# Side-chain replacements in a minibinder against a cyclic nucleotide-binding domain

The target is a cyclic nucleotide-binding domain-containing protein from Verrucomicrobiota: MQEDLQGIIEQQPFFRGVDQGHIAILAKLACRVHFAPGHIIAHEGDDARHFYVVLRGKIELEAYVPPQGQVPIQAVGPGEALGWAWLFPPYQWHFTARVVEETDALVWETAELRAEADKDPRFGYELASRLAEVLHKRLSAAHAHLVGFYAPFPDE

The starting minibinder is: GPFRFDFAKMSPILRQVALLQVAEYAEQALDPELSPIVRQVFANAFFANYEAVREAVRDGVLDPDDPLVRLLKRRFREVRRAQ

Backbone model:
Amino acid sequence: MQEDLQGIIEQQPFFRGVDQGHIAILAKLACRVHFAPGHIIAHEGDDARHFYVVLRGKIELEAYVPPQGQVPIQAVGPGEALGWAWLFPPYQWHFTARVVEETDALVWETAELRAEADKDPRFGYELASRLAEVLHKRLSAAHAHLVGFYAPFPDE
Amino acid sequence: GPFRFDFAKMSPILRQVALLQVAEYAEQALDPELSPIVRQVFANAFFANYEAVREAVRDGVLDPDDPLVRLLKRRFREVRRAQ
Repeated sequence: MQEDLQGIIEQQPFFRGVDQGHIAILAKLACRVHFAPGHIIAHEGDDARHFYVVLRGKIELEAYVPPQGQVPIQAVGPGEALGWAWLFPPYQWHFTARVVEETDALVWETAELRAEADKDPRFGYELASRLAEVLHKRLSAAHAHLVGFYAPFPDE
Repeated sequence: GPFRFDFAKMSPILRQVALLQVAEYAEQALDPELSPIVRQVFANAFFANYEAVREAVRDGVLDPDDPLVRLLKRRFREVRRAQ
């Protein structure tokens, strides 16, 4: 049975509210990929050539920390995006990404995403806005907890 | 070494999103649910990128009164104290 990639993309909360024309472009350009545990998706500093949304499984971001070696620092699971570095100069992976469970993901070649953003700047803006919303929600929750915009502390 | 954003090459919208990502590194550096070694990784990523923010402010690329820039300045002091 062949999967409907547009339907899969539309079901991801990350894409909720994205213009239907842009969803159609994403669906046209997406492929599905499977990774076995142990696979290295990218090393820190590599060119950001692919963008992913995890459908199932688990990926860990890693940093090298002497003398411990590669240290897992963050997990990326179902519904979460990976490889946002293609939006930001100098377009390089910030951390190594290793697959730690059998993983299925949607994948895009970033050259194709960039070509679409060049043709339609609203496409690029919309993807950047989705990332900004994710980060803003995380920051707003932490900000409300830590700062509570009430009165500045002396060390602010 | 830690990745650094190149703010000068970004549109104003991308600069804001990058500043949010730098803020996320600071939040992770201060997150008591993370191990000390993981917090240190995020602290290093934050310090490298906060230096890029300071350079961008000095060069007129970022506004020192931008709310996110001001937030990062406060987080810098907090992350330094937590080290």

The binder's opening loop lies along a target loop bearing Phe88, Pro89 and His94. Its first helix crosses a largely nonpolar helical surface running from target Tyr125 to Leu139, and its second meets target Phe95 and the strands around Ile73.

All structures and changes in binding here come from calculation, not experiment. Each step makes replacements in the parent sequence, the best binder design up to that point.

## Step 1: K9E/I13H

Binder Lys9 rests against target Pro89, and Ile13 against target Tyr125. Replacing both is predicted to strengthen binding, and the pair is kept. Glu9 still meets Pro89, while His13 holds the Tyr125 contact and adds a hydrogen bond to target Ser129. That bond may explain the gain, though the charge reversal could also contribute.

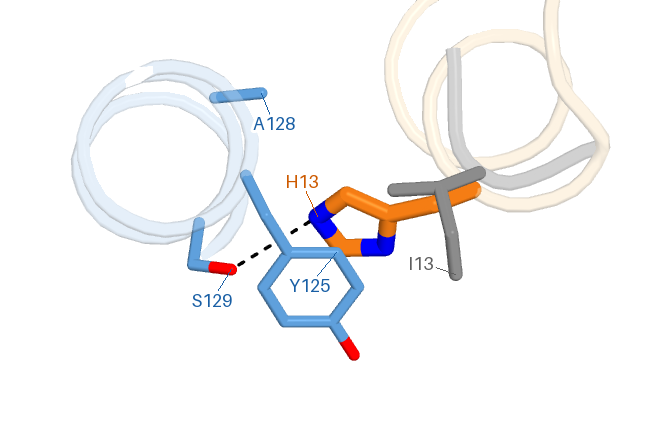
I13H beside target Tyr125 and Ser129, with the old side chain gray, the new one orange and target residues blue. Throughout, dashed lines are the polar contacts of just the one model drawn; the text counts only contacts that most of the models share.

## Step 2: F3Y/V17F

Binder Phe3 touches target Gly45, Gln92 and His94, while Val17 nestles among target Phe88, Ala128, Leu131 and Ala132. Predicted affinity is far lower, so both replacements are dropped. Tyr3 loses His94, Phe17 loses Leu131, and binder His13 gives up its bond to Ser129. A ring at 17 may be too bulky, but Tyr3 could share the blame.

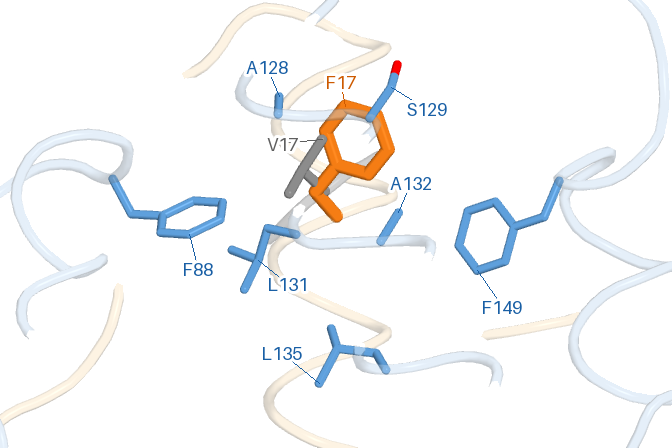
V17F among target Phe88, Ala128, Leu131 and Ala132.

## Step 3: F42Y

Binder Phe42 lies against target Ile73 and Phe95. Tyrosine ranks better and enters the parent sequence. It leaves Phe95 but stays on Ile73 and hydrogen-bonds to target Gln74, which binder Gln28 releases. The hydroxyl probably helps by reaching the strand's polar groups.

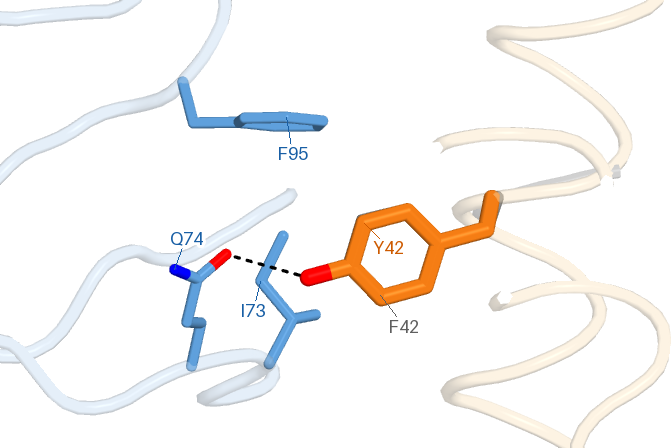
F42Y with target Ile73, Gln74 and Phe95.

## Step 4: L20G/Y25M

Binder Leu20 covers target Ala132, Leu135 and Leu139; Tyr25 hydrogen-bonds to target His94 and touches Phe95. The calculation strongly disfavors this pair, which is discarded. Gly20 only grazes the leucines, and Met25 finds no stable partner. Either loss could be costly, and glycine also tends to destabilize helices.

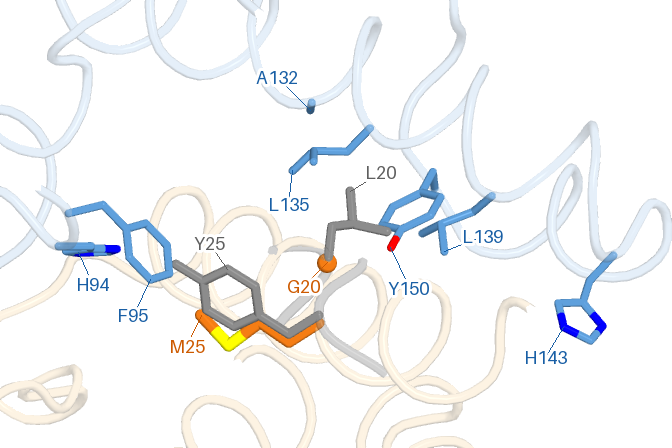
L20G/Y25M with target His94, Phe95, Ala132, Leu135 and Leu139.

## Step 5: I37A/A45E

Binder Ile37 contacts target Val65, Gln68 and Val71, while Ala45 just brushes target Phe95. Predicted affinity is higher, and both replacements carry forward. Ala37 largely withdraws, Glu45 reaches Phe95 properly, and binder Gly1 gains a backbone hydrogen bond to target Glu44. Longer reach at 45 may outweigh the lost packing, though neither replacement is tried alone.

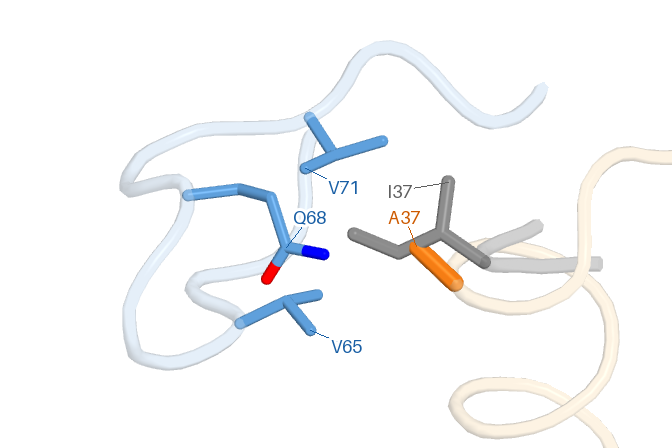
I37A near target Val65, Gln68 and Val71.

## Step 6: A18M/L71M

Binder Ala18 touches target Phe88, and binder Leu71, in the third helix, touches target Tyr150. The methionines rank about level with the parent sequence and are not kept. Met18 meets Phe88 as binder Met10 and Val17 lose it, suggesting that contact is merely traded. Met71 has no lasting target contact.

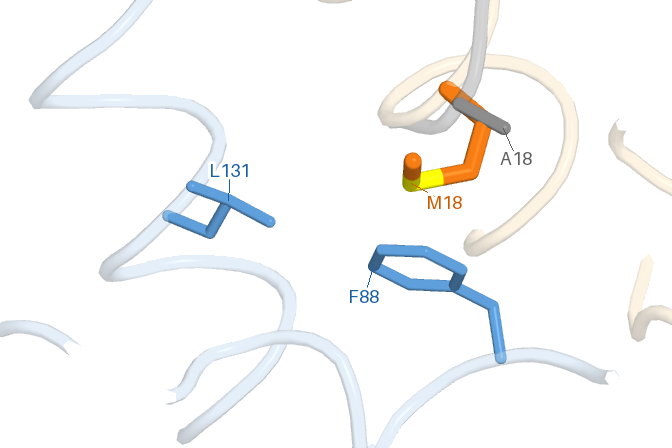
A18M beside target Phe88 and Leu131.

## Step 7: L20I/R75V

Binder Leu20 sits on target Ala132 and Leu135, and Arg75 hydrogen-bonds to target Tyr150. Predicted binding hardly changes, so the parent sequence stays. Ile20 retains Leu135, while Val75 only skims target Leu146. A similar hydrophobe apparently suffices at 20, and the arginine's bond seems dispensable.

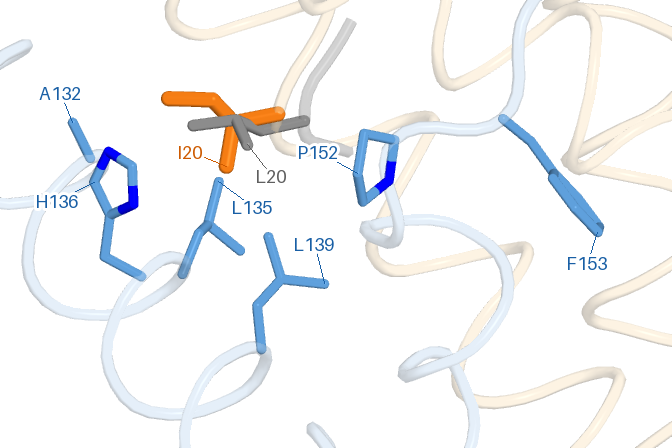
L20I with target Ala132, Leu135 and Leu139.

## Step 8: Q21I

Binder Gln21 leans on target Leu135. The calculation is about indifferent to isoleucine, which is set aside. Ile21 adds target Phe88, but binder Leu14 loses target Leu87, so the changes may cancel.

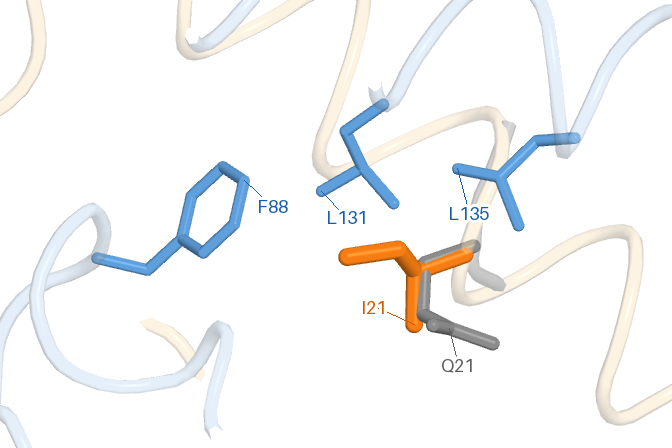
Q21I with target Phe88, Leu131 and Leu135.

## Step 9: D6Q/M10L

Binder Asp6 now makes only slight contact with target Pro89, while Met10 touches both Phe88 and Pro89. The pair is favored by the calculation and is adopted. Gln6 settles against Pro89, and Leu10 keeps Phe88. Binder Phe3 shifts from target Glu44 and Gly45 to Pro89 and Pro90, adding a backbone hydrogen bond to His94, while Gly1 loses its bond. The two loops may simply fit together better.

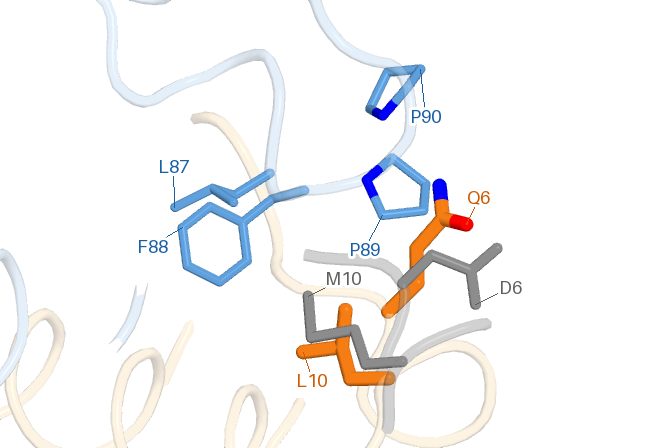
D6Q/M10L along target Phe88, Pro89 and Pro90.

## Step 10: L10Y/E24W

Binder Leu10 contacts target Phe88, and Glu24 lies across target Leu135 and Arg138. With two aromatics, predicted affinity is about the same, and neither is retained. Tyr10 hydrogen-bonds to the backbone of Pro89, and Trp24 adds target Leu139. However, binder Phe3 loses its bond to His94, and both it and Gln6 leave Pro89, possibly offsetting the gains.

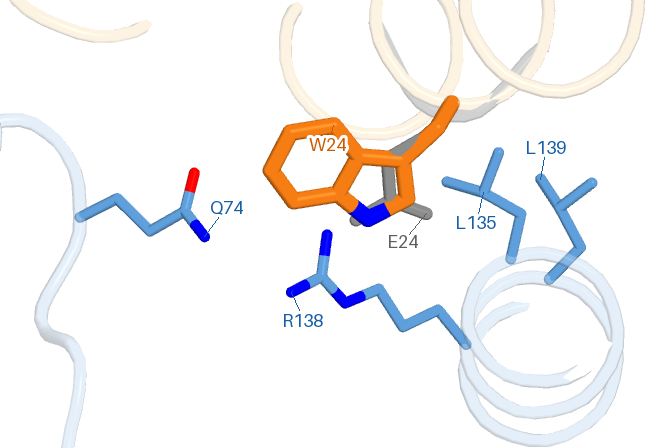
E24W with target Leu135, Arg138 and Leu139.

## Step 11: Y42W/L71K

Binder Tyr42 rests on target Ile73 and now hydrogen-bonds to its backbone; binder Leu71 has no persistent partner on the target. The variant ranks much like the parent sequence, which stands. Trp42 lacks the bond but spans Ile73 and Phe95, so broader packing may substitute for it. Lys71 stays out of the interface.

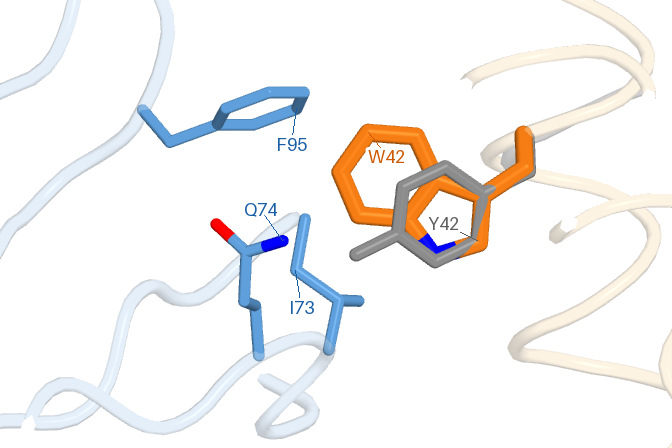
Y42W with target Ile73, Gln74 and Phe95.

## Step 12: E9G/Q21V

Binder Glu9 grazes target Pro89, and Gln21 touches target Leu135. Little change in binding is predicted, and the pair is left behind. Gly9 loses contact while Val21 keeps Leu135, suggesting that neither glutamate nor glutamine is essential here.

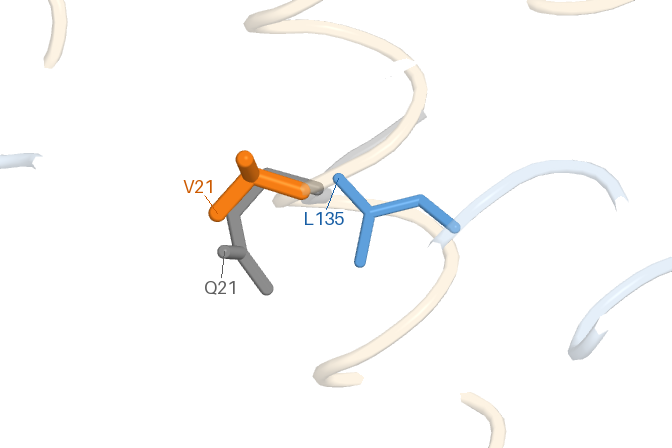
Q21V beside target Leu135.

## Step 13: L10W/Y42I

Binder Leu10 meets target Phe88, and Tyr42 both touches and hydrogen-bonds to target Ile73. This combination ranks far worse and is rejected. The model cannot place the binder reliably, so contacts offer no explanation. Tryptophan may crowd the loop, or position 42 may need a ring.

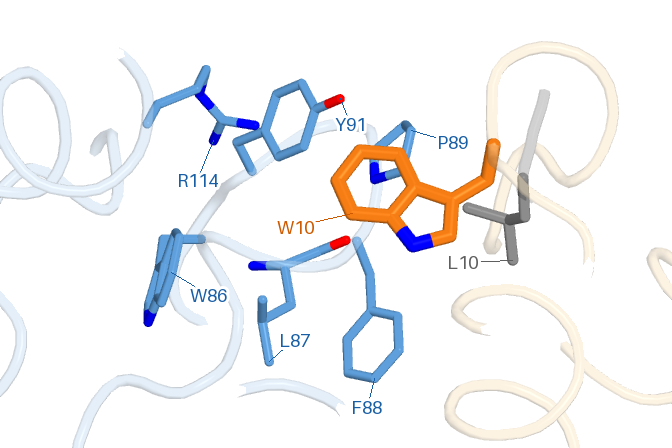
L10W near target Trp86, Phe88 and Pro89.

## Step 14: G1N

Binder Gly1 lightly touches target Glu44 and His94. Asparagine leaves predicted affinity essentially unchanged and is not adopted. It only brushes Glu44, as might be expected at a flexible chain end.

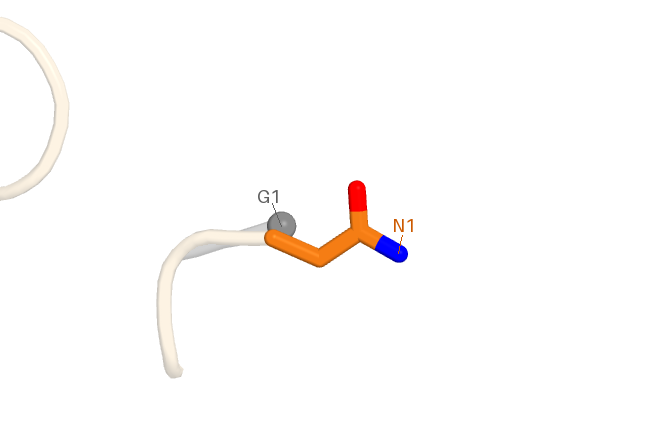
G1N, with no target residue near enough to be drawn.

## Step 15: V17I/Q21V

Binder Val17 sits among target Phe88, Ala128, Leu131 and Ala132, with Gln21 on target Leu135. The calculation shows no clear preference, so the parent sequence remains. Ile17 keeps all of valine's partners, and Val21 drifts to the edge of Leu135. The hollow around 17 seems to accept one extra carbon.

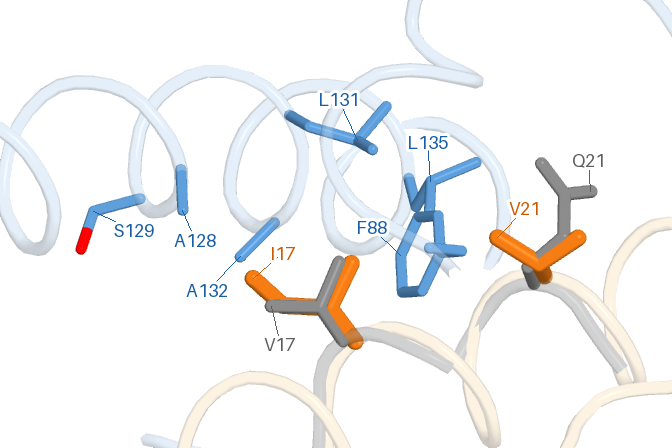
V17I/Q21V with target Phe88, Ala128, Leu131, Ala132 and Leu135.

## Step 16: Q6P/R74D

Binder Gln6 lies against target Pro89, while binder Arg74 has no stable target contact. The pair ranks about equally with the parent sequence and goes no further. Pro6 preserves the contact and Asp74 makes none, which likely explains the small effect.

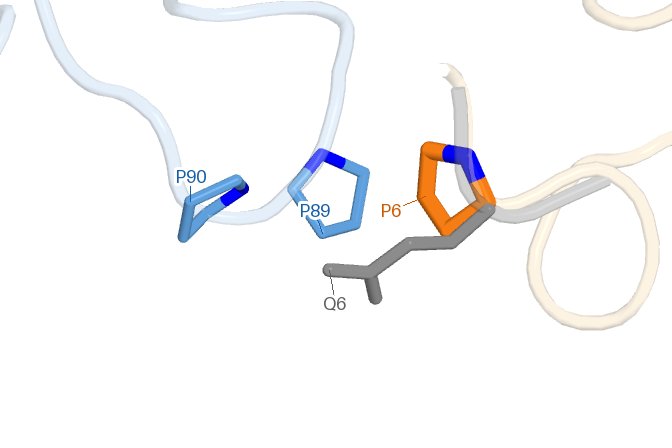
Q6P beside target Pro89 and Pro90.

## Step 17: L20R

Binder Leu20 contacts target Ala132 and Leu135. Arginine is predicted to weaken binding greatly and is discarded. Arg20 abandons both for target Leu139, and binder Val17 loses target Ala128. A charged side chain probably suits this nonpolar patch poorly.

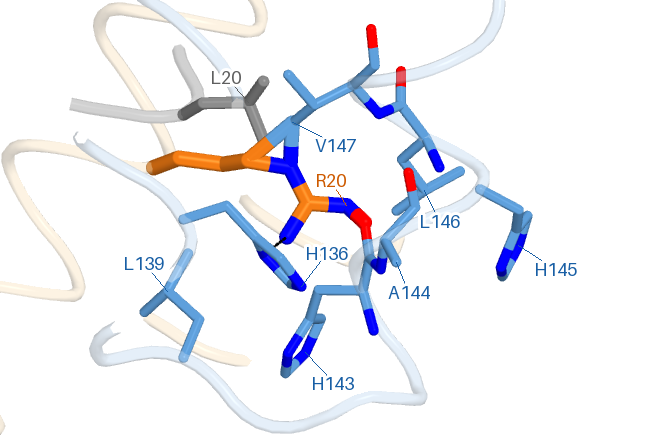
L20R with target His136, Leu139 and His143.

## Step 18: F5V/L68V

Binder Phe5 rests against target Phe88, while binder Leu68 makes no regular target contact. Predicted affinity is lower, and the pair is dropped. Neither valine holds on to the target, and binder Gln6 loses Pro89. The missing ring-to-ring contact is the likelier cause, although Val68 could affect the binder's own fold.

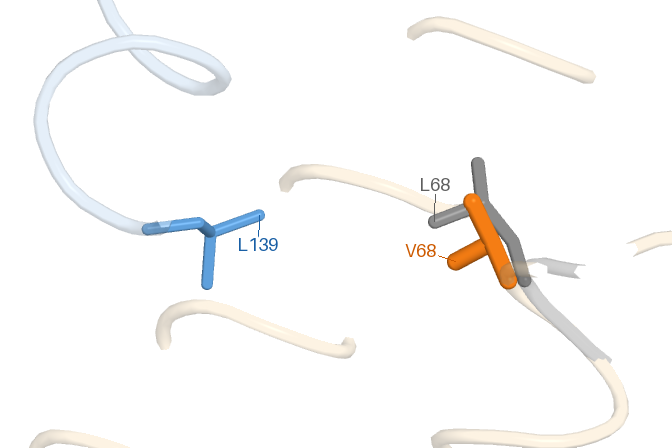
L68V with target Leu139.

## Step 19: L20E

Binder Leu20 again starts on target Ala132 and Leu135. Glutamate is strongly disfavored by the calculation and is not kept. Glu20 retains Leu135 and hydrogen-bonds to target His136, but loses Ala132; binder Val17 also leaves Ala128, and Phe3 loses its bond to His94. The new bond probably cannot repay the cost of putting a charge on a hydrophobic surface.

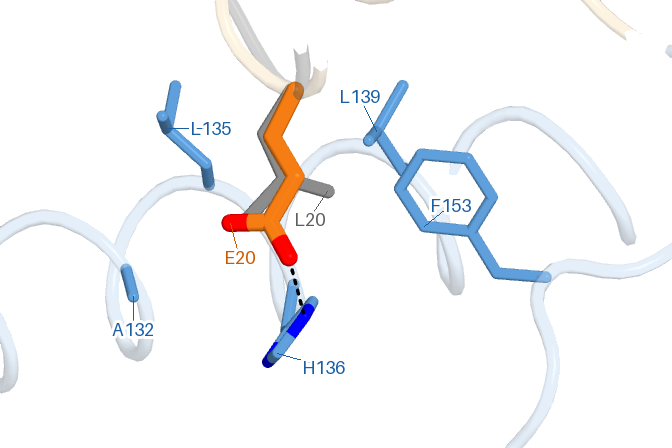
L20E with target Ala132, Leu135 and His136.

## The resulting design

The best design comes from step 9 and carries D6Q/K9E/M10L/I13H/I37A/F42Y/A45E. It ranks far better than the start, with a confidently predicted interface.

Its sequence is: GPFRFQFAELSPHLRQVALLQVAEYAEQALDPELSPAVRQVYANEFFANYEAVREAVRDGVLDPDDPLVRLLKRRFREVRRAQ

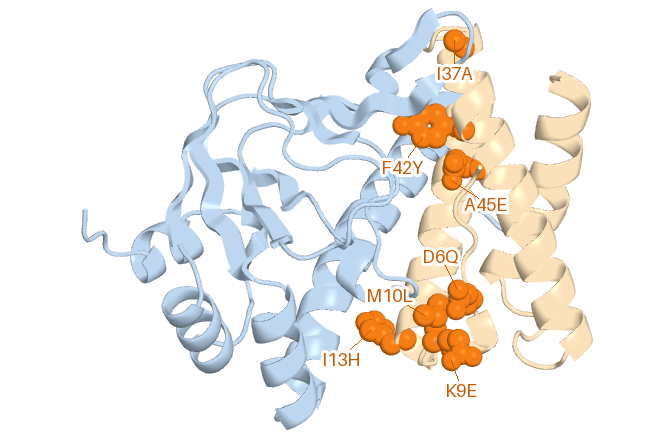
The final complex, with the target pale blue, the binder pale orange and the side chains that differ from the start as orange spheres.

## What the predictions favor for this target

On the target's helical surface, the predictions favor modest aliphatic side chains: valine or isoleucine at binder position 17, and leucine or isoleucine at 20, over target Leu135. Either charge at 20 sharply lowers predicted affinity. Glycine at 20 and phenylalanine at 17 also look risky, though each is tried only alongside another replacement. At the rim, binder His13, part of a favored pair, offers both packing and a hydrogen bond to target Ser129.

Target Phe88 gathers binder Phe5, Leu10, Leu14 and Val17, while binder Phe3 lies against target Pro89, Pro90 and His94. The results suggest keeping the ring at 5 and being wary of tryptophan at 10.

Near the strands, binder Val38, Val41 and Tyr42 cover target Ile73, and binder Glu45 touches target Phe95 and hydrogen-bonds to His94. Position 42 appears to want tyrosine or tryptophan. Positions 1, 9 and 21 and the third helix seem more permissive, and extra contacts bring little predicted benefit when they displace existing ones.